# Shaping a helical minibinder to an anti-sigma factor antagonist

A serine stands at the start of a helix in the anti-sigma factor antagonist from Halodesulfovibrio, with both its hydroxyl and its backbone available for hydrogen bonding. Beside it lies a nonpolar patch bordered by charged residues. A 66-residue minibinder lays two helices across this site. All structures and binding effects described here are computed, and none has been tested by experiment.

Target sequence: MNEENRIKITEEVVGTSLLMHLSGHLDVVSGSILEKNLAHHILSDRIAVVIDMEGVEYLSSAGLRTLLLMVKQSRRYGTQLFFCNLSSFVKDIFEVSGFNALLTIFETQEGALKQAESLR

Starting binder: MKEEEELLDEIMEFEAKIDAKLEKFARILKEYKDNGGDDKRPSLKEKLRRYVRPFIRFIERFEELE

Predicted starting complex, target first:
Amino acid sequence: MNEENRIKITEEVVGTSLLMHLSGHLDVVSGSILEKNLAHHILSDRIAVVIDMEGVEYLSSAGLRTLLLMVKQSRRYGTQLFFCNLSSFVKDIFEVSGFNALLTIFETQEGALKQAESLR
Amino acid sequence: MKEEEELLDEIMEFEAKIDAKLEKFARILKEYKDNGGDDKRPSLKEKLRRYVRPFIRFIERFEELE
Repeated sequence: MNEENRIKITEEVVGTSLLMHLSGHLDVVSGSILEKNLAHHILSDRIAVVIDMEGVEYLSSAGLRTLLLMVKQSRRYGTQLFFCNLSSFVKDIFEVSGFNALLTIFETQEGALKQAESLR
Repeated sequence: MKEEEELLDEIMEFEAKIDAKLEKFARILKEYKDNGGDDKRPSLKEKLRRYVRPFIRFIERFEELE
């Protein structure tokens, strides 16, 4: 099995919000990269981060653990994480994991950005 | 707490079990989606929940996420 689907992370500022675009598979290696990038923003007192998961088609167990750690860190520092554009597989995994109760999820990037902007 | 090696082993065993279920779930859903029916999807999700929820609770206890 080839590890060809490494995660790609791009960031941009939209208004006052940070938007992260993720693509690939979220596993032990890519989860570590995502956690490091997000930690940097959380420690910089970012109020909200919108995480667009349109390109994420698979989560491993390590990916699930990484998401939990991200939630813990964001709550500790008061950063809101807004997720959007979940694939059907990721939606199913979030639902069975109980993440829907822990996270704020939107169908679209526009909806998530609108909510993030309202927190000012 | 003093037995970090045992805790790591437990995490690794749990993750291996979860990964096997996730891979199977993804494969079945891909085949199922190609045929356009969703009749088995609720049953598959319930089976997956039985493995994933305990895993999440296990991690939460050790990471003190609550």

The binder's first helix runs from target S61 toward Y58 and F89, while its second crosses target V96, F99 and L68. Every replacement is in the binder, and each mutant is built on, and compared with, the best design so far.

## Target S61 and its surroundings

The first mutant is E15Q+R41N+L48M+R49Y. Binder E15 hydrogen-bonds to target S61 and forms a salt bridge with R65, binder R41 pairs with target D92, and binder L48 and R49 rest on target V96. Predicted engagement falls far below that of the starting design, and the mutant is dropped. The model cannot place it reliably. Losing salt bridges at both ends of the site may contribute, but no single replacement can be blamed.

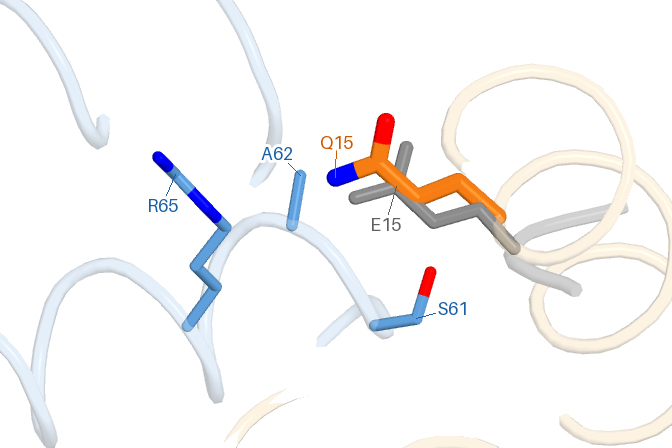
E15Q near target S61, A62 and R65, with the old side chain in gray, the new one in orange and target residues in blue. Throughout, dashed lines are the polar contacts of just the one model drawn; the text counts only contacts that most of the models share.

E63F puts an aromatic ring on the second helix, where the glutamate touches target L69. As modeled, it appears to leave binding about the same, and E63 is retained. The ring reaches target L68, V71, K72 and L102, but the binder shifts, and its F25 leaves target D92 and I93. Gains at one end probably offset losses at the other.

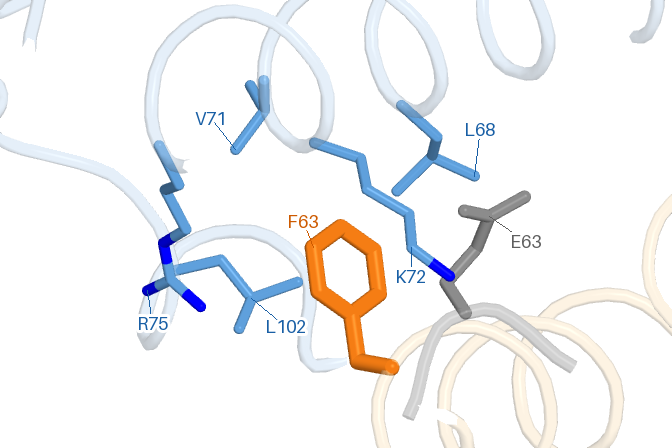
E63F beside target L68, V71, K72 and L102, with the old binder superimposed on the new pose.

In A26E+L48N+R49K+E64D, binder A26 starts against target Y58 and F89, binder L48 and R49 cover target V96, and binder E64 has no lasting partner. In silico, the combination should lower affinity sharply, so it is set aside. No dependable complex emerges. A carboxylate between aromatic rings and an amide against valine are both plausible liabilities, since polar groups are costly to bury without partners.

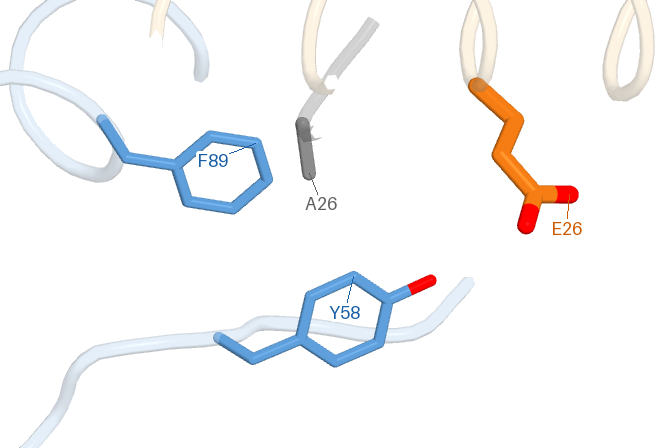
A26E near target Y58 and F89, with the mutant superimposed on the earlier pose.

E15R+L22G+F25M+F55R alters both helices. Binder E15 pairs with target R65, and binder F55 leans on target S61. Binder L22 meets target Y58, S60 and I93, while binder F25 meets target F89, D92 and I93. The computed effect on binding is strongly detrimental, and the starting design stays. With the binding geometry unresolved, the causes are conjectural: arginine may repel target R65, and glycine both removes a packing side chain and tends to destabilize a helix.

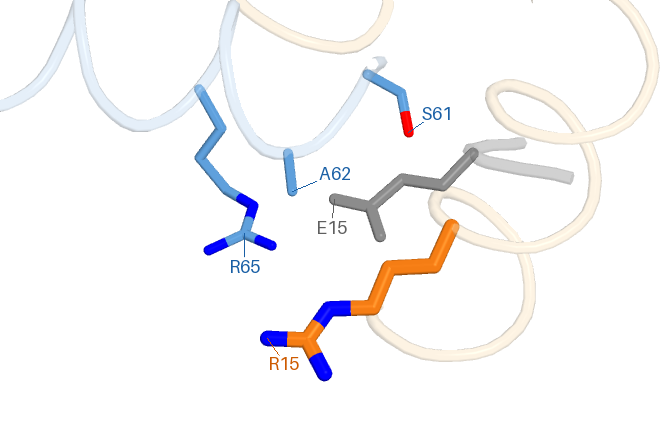
E15R near target S61, A62 and R65, with the mutant superimposed on the earlier pose.

F55L changes only the ring that lies against target S61. Predicted affinity goes down, and F55 is kept. The model no longer settles on a trustworthy arrangement. Phenylalanine may fill this space or brace the binder's helices better than leucine, although its modest contact with the target does not fully explain the result.

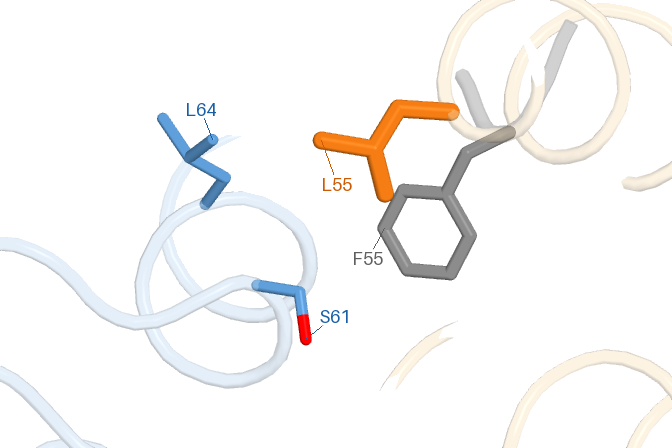
F55L near target S61 and L64.

E63W places a larger ring at the position touching target L69. Binding is predicted to be roughly preserved, and the replacement is not adopted. Tryptophan reaches target L68, V71, K72, R75 and L102. Again the binder shifts: its F25 loses target D92 and I93, and its V52 loses target V96. Both aromatic residues seem to relocate contact without a net benefit.

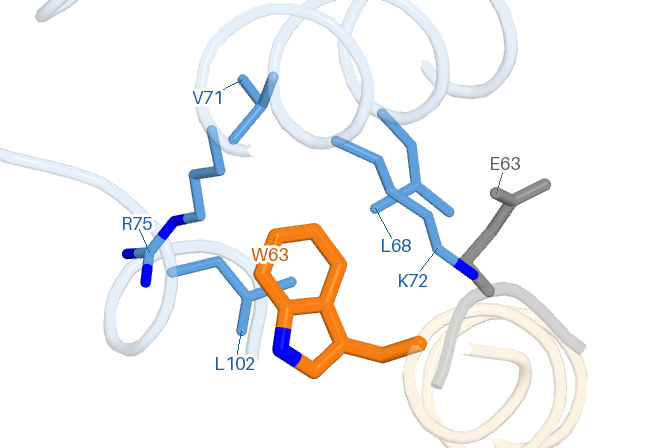
E63W beside target L68, V71, K72, R75 and L102, with the old binder superimposed on the new pose.

## Between target D92 and R65

F25Y adds a hydroxyl to the ring lying among target F89, D92 and I93. Predicted engagement improves, and this mutant becomes the best design so far. Tyrosine stays against target F89 and hydrogen-bonds to D92, while binder E23 gains contact with target Y58 and binder L29 with target S88. The likely advantage is that one side chain now serves both a nonpolar neighbor and an acidic one.

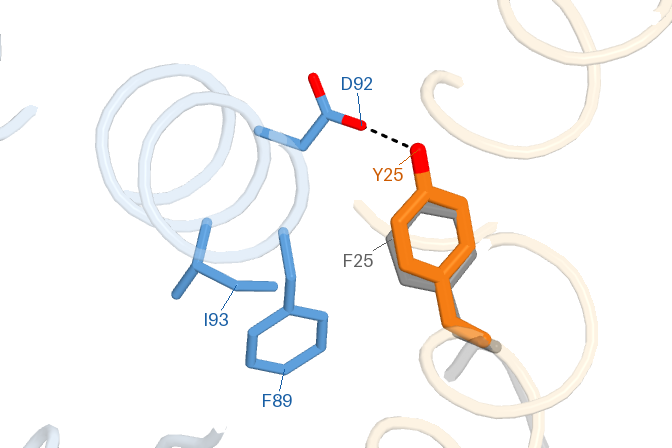
F25Y among target F89, D92 and I93.

On this Y25 background comes E15Y+D19T+L22M+E60F. Binder E15 and D19 both hydrogen-bond to target S61, binder L22 touches target S60 and I93, and binder E60 touches target L68. In the model, the set appears to impair binding severely, and it is discarded. Its position on the target is uncertain. Aspartate is well suited to accepting hydrogen bonds at the start of a helix, and threonine may substitute poorly, but the other replacements could matter as much.

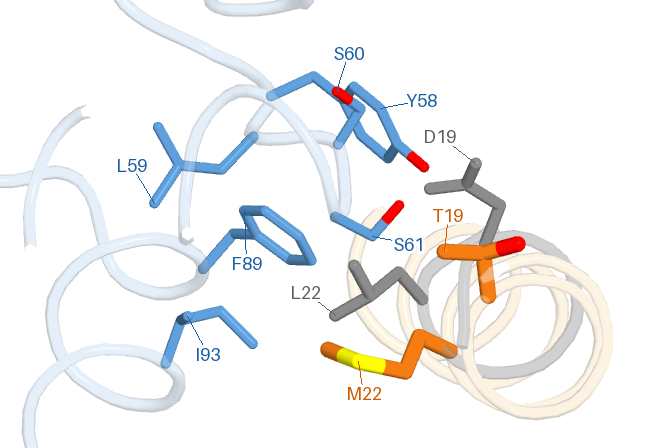
L22M and D19T near target Y58, S60, S61 and I93, with the mutant superimposed on the earlier pose.

E15S shortens the glutamate that engages target S61 and R65. In silico, this should leave affinity essentially unaltered, and E15 remains. Serine only grazes target S61, but binder E63 now pairs with target R65, and binder R53 bonds to the backbone of target V96. The E15 salt bridge therefore looks dispensable, perhaps because another acid can take over.

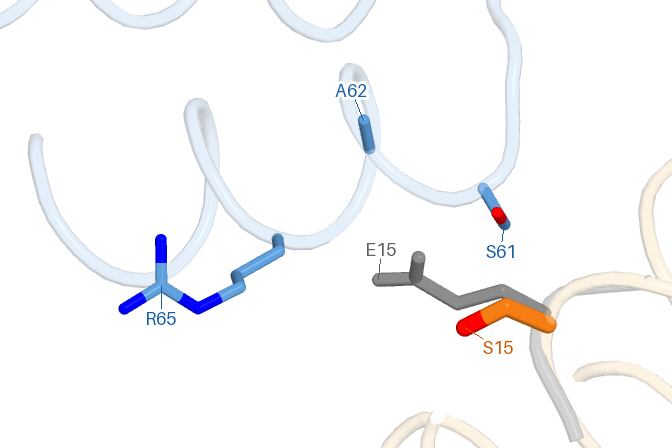
E15S near target S61, A62 and R65.

Y25F+A26I+I59Y+E63F makes the binder's face more hydrophobic. Beforehand, binder Y25 bonds to target D92, and binder A26 touches target Y58 and F89. Binder I59 lies on target R65 and L68, and binder E63 pairs with target K72. The computed effect is about neutral, so the Y25 design stands. The binder slides, bringing F25 onto target I93, V96 and S97, and I26 onto target Y58, S60 and S61. Binder Y59 and F63 both meet target R65 and L68, and binder D19 takes over the R65 salt bridge from E15. New packing apparently balances the polar contacts surrendered.

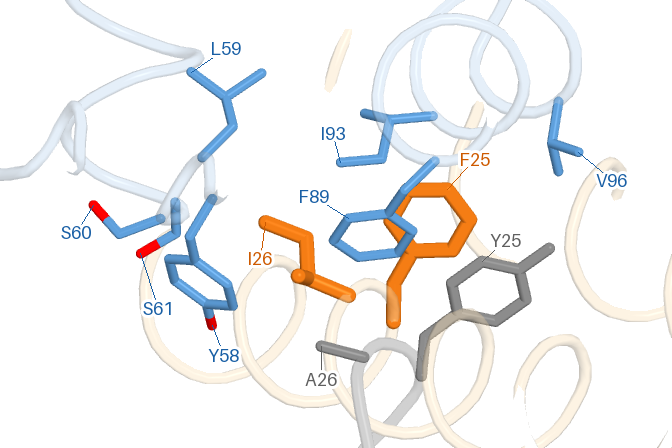
A26I and Y25F near target Y58, S60, S61, I93 and V96, with the old binder superimposed on the new pose.

In I11Y+E15I+D19Q+I56L, the original binder I11 just brushes target R65, binder E15 and D19 hold target S61, and binder I56 sits on target S97 and F99. Predicted affinity drops steeply, and none of the replacements is kept. The model finds no convincing fit. Both acids near target S61 are removed together, a plausible cause that this mutant cannot isolate.

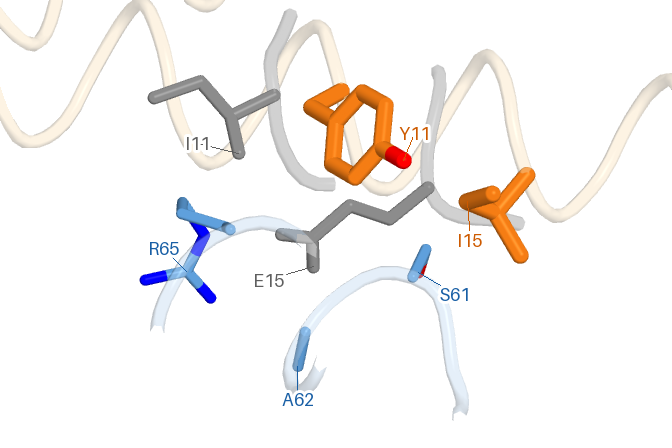
I11Y and E15I near target S61, A62 and R65, with the mutant superimposed on the earlier pose.

D19E+R41F+F55Y+E63D changes binder D19 and F55, both at target S61, along with binder R41 and E63, which pair with target D92 and K72 respectively. Modeled binding is diminished, and the mutant is passed over. Yet binder E19 hydrogen-bonds to target Y58 and S61, binder Y55 bonds to the S61 backbone, and binder D63 keeps the salt bridge. Binder F41 finds no stable partner. The contacts do not clearly explain the decline, and added hydrogen bonds evidently guarantee no gain.

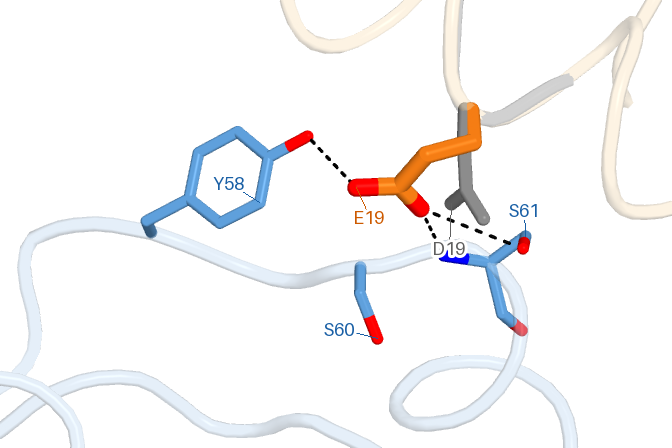
D19E beside target Y58, S60 and S61.

## The faces at target F89 and F99

E23R+L29H+R49E+F62L works around the periphery. Binder E23 touches target Y58, and binder L29 touches target S88 and F89. Binder R49 pairs with target E95 and rests on V96, while binder F62 makes no persistent target contact. Predicted engagement rises, making this the best design so far. Binder H29 keeps the packing and adds a hydrogen bond to target S88, and binder R53 bonds to the target V96 backbone. Binder R23 only skims target Y58, and the salt bridges from binder positions 41 and 49 disappear. Histidine plausibly suits this partly polar edge, but the gain belongs to the whole set.

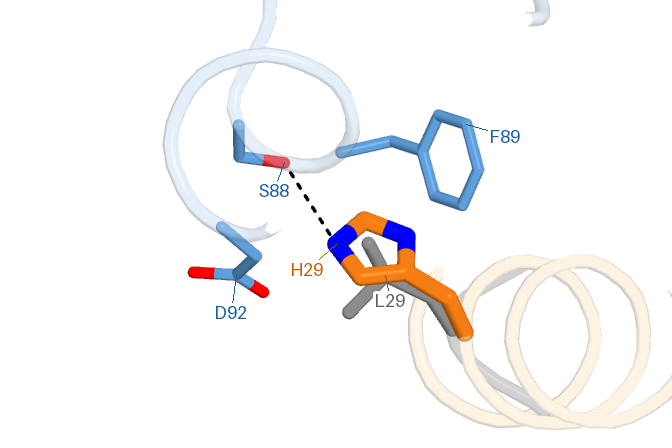
L29H beside target S88, F89 and D92.

With those replacements carried forward, I56T introduces a hydroxyl where isoleucine meets target S97 and F99. As modeled, it appears to weaken binding, so I56 stays. Threonine still touches target F99 and hydrogen-bonds to the S97 backbone. That bond probably fails to repay the lost nonpolar bulk and the cost of taking a hydroxyl out of water.

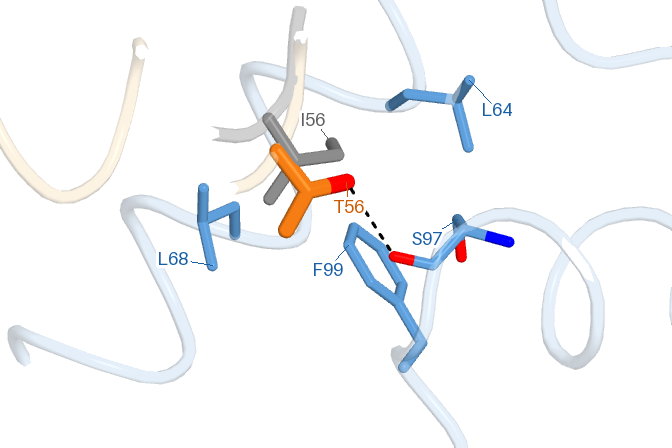
I56T among target L64, L68, S97 and F99.

E15W+E49V+I59L+E60L exchanges three acids for nonpolar residues and reshapes an isoleucine. Binder E15 pairs with target R65, binder E49 touches target V96, binder I59 meets target R65 and L68, and binder E60 meets L68. In silico, affinity should fall substantially, and the mutant is abandoned. It has no well-defined placement. Tryptophan may crowd target S61, or the loss of negative charge near target R65 and K72 may be responsible.

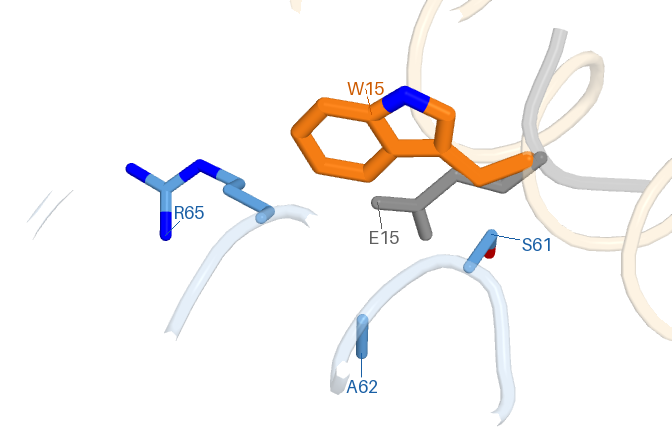
E15W near target S61, A62 and R65.

In L22E+Y25A+H29V+L48F, binder L22 initially lies on target S60 and I93, and binder L48 on target V96. Binder Y25 and H29 flank target F89 while bonding to target D92 and S88 respectively. The predicted effect is highly unfavorable, and the previous design is retained. The model gives no reliable complex. A charge beside target I93, with the tyrosine ring gone and the histidine replaced, would be expected to undo much of the first helix's fit.

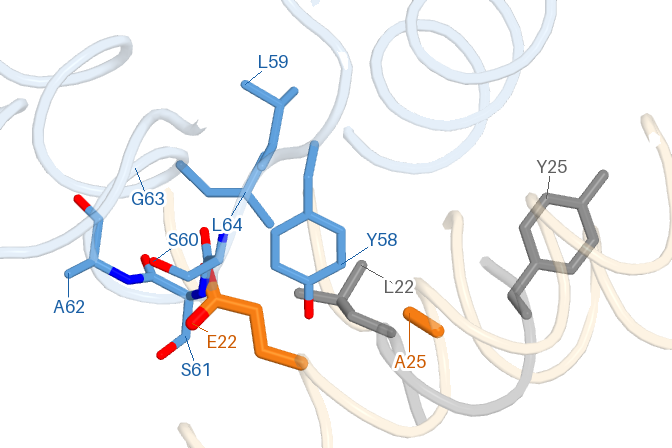
L22E and Y25A near target Y58, S60, S61 and L64, with the mutant superimposed on the earlier pose.

I56L+I59V+E66Q alters binder I56, on target S97 and F99, and binder I59, on target R65 and L68, together with the terminal E66, which has no regular target partner. Predicted affinity goes up, and the mutant becomes the best design so far. Binder L56 extends its contacts to target L64 and L68, and binder V59 adds target L69. Binder V52 also reaches target L64, and binder R23 gains a backbone hydrogen bond with target Y58, though binder E60 leaves target L68. The aliphatic side chains may nest better together, but their separate contributions are unknown. I56L also appeared in a much poorer mutant, so its companions matter.

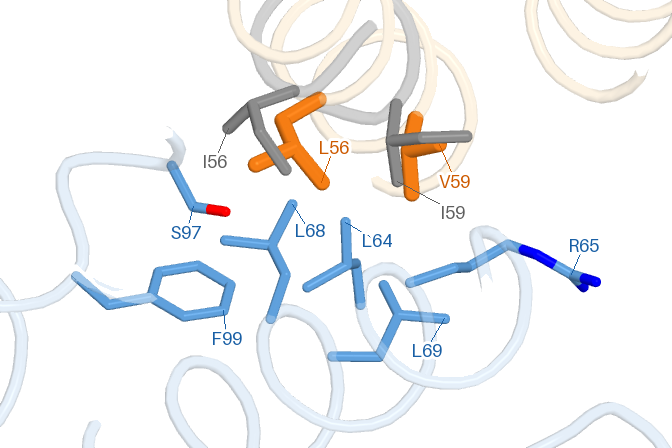
I56L and I59V against target L64, R65, L68, L69, S97 and F99.

## What the target asks of a binder

The best design overall carries E23R+F25Y+L29H+R49E+I56L+I59V+F62L+E66Q. It is predicted to bind far better than the start, and its interface is modeled with confidence.

Final binder: MKEEEELLDEIMEFEAKIDAKLRKYARIHKEYKDNGGDDKRPSLKEKLERYVRPFLRFVERLEELQ

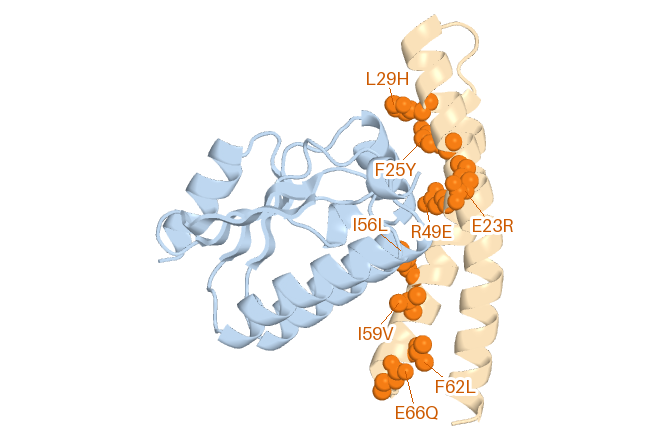
The final complex, with the target in pale blue, the binder in pale orange and side chains that differ from the start as orange spheres.

The predictions favor a nonpolar center. Binder L22 covers target I93, binder L48 covers target V96, and binder V52, L56 and V59 span target L64, L68, L69 and F99. At target S61, the favored arrangement has binder D19 accepting hydrogen bonds and binder F55 alongside, whereas binder position 15 tolerates serine in place of glutamate.

Around target F89, the models prefer rings that also hydrogen-bond: binder Y25 to target D92 and, less certainly, binder H29 to target S88. A small binder A26 fits between target Y58 and F89. Complementary charges line the rim, with binder K45 facing target D92 and E95, and binder E15 and E60 facing target R65 and K72, though some salt bridges appear expendable.

The predictions argue against threonine at binder position 56 and leucine at 55, and show no gain from large rings at 63. More tentatively, they discourage putting charges into the nonpolar contacts at binder positions 22 and 26, or removing both acids beside target S61.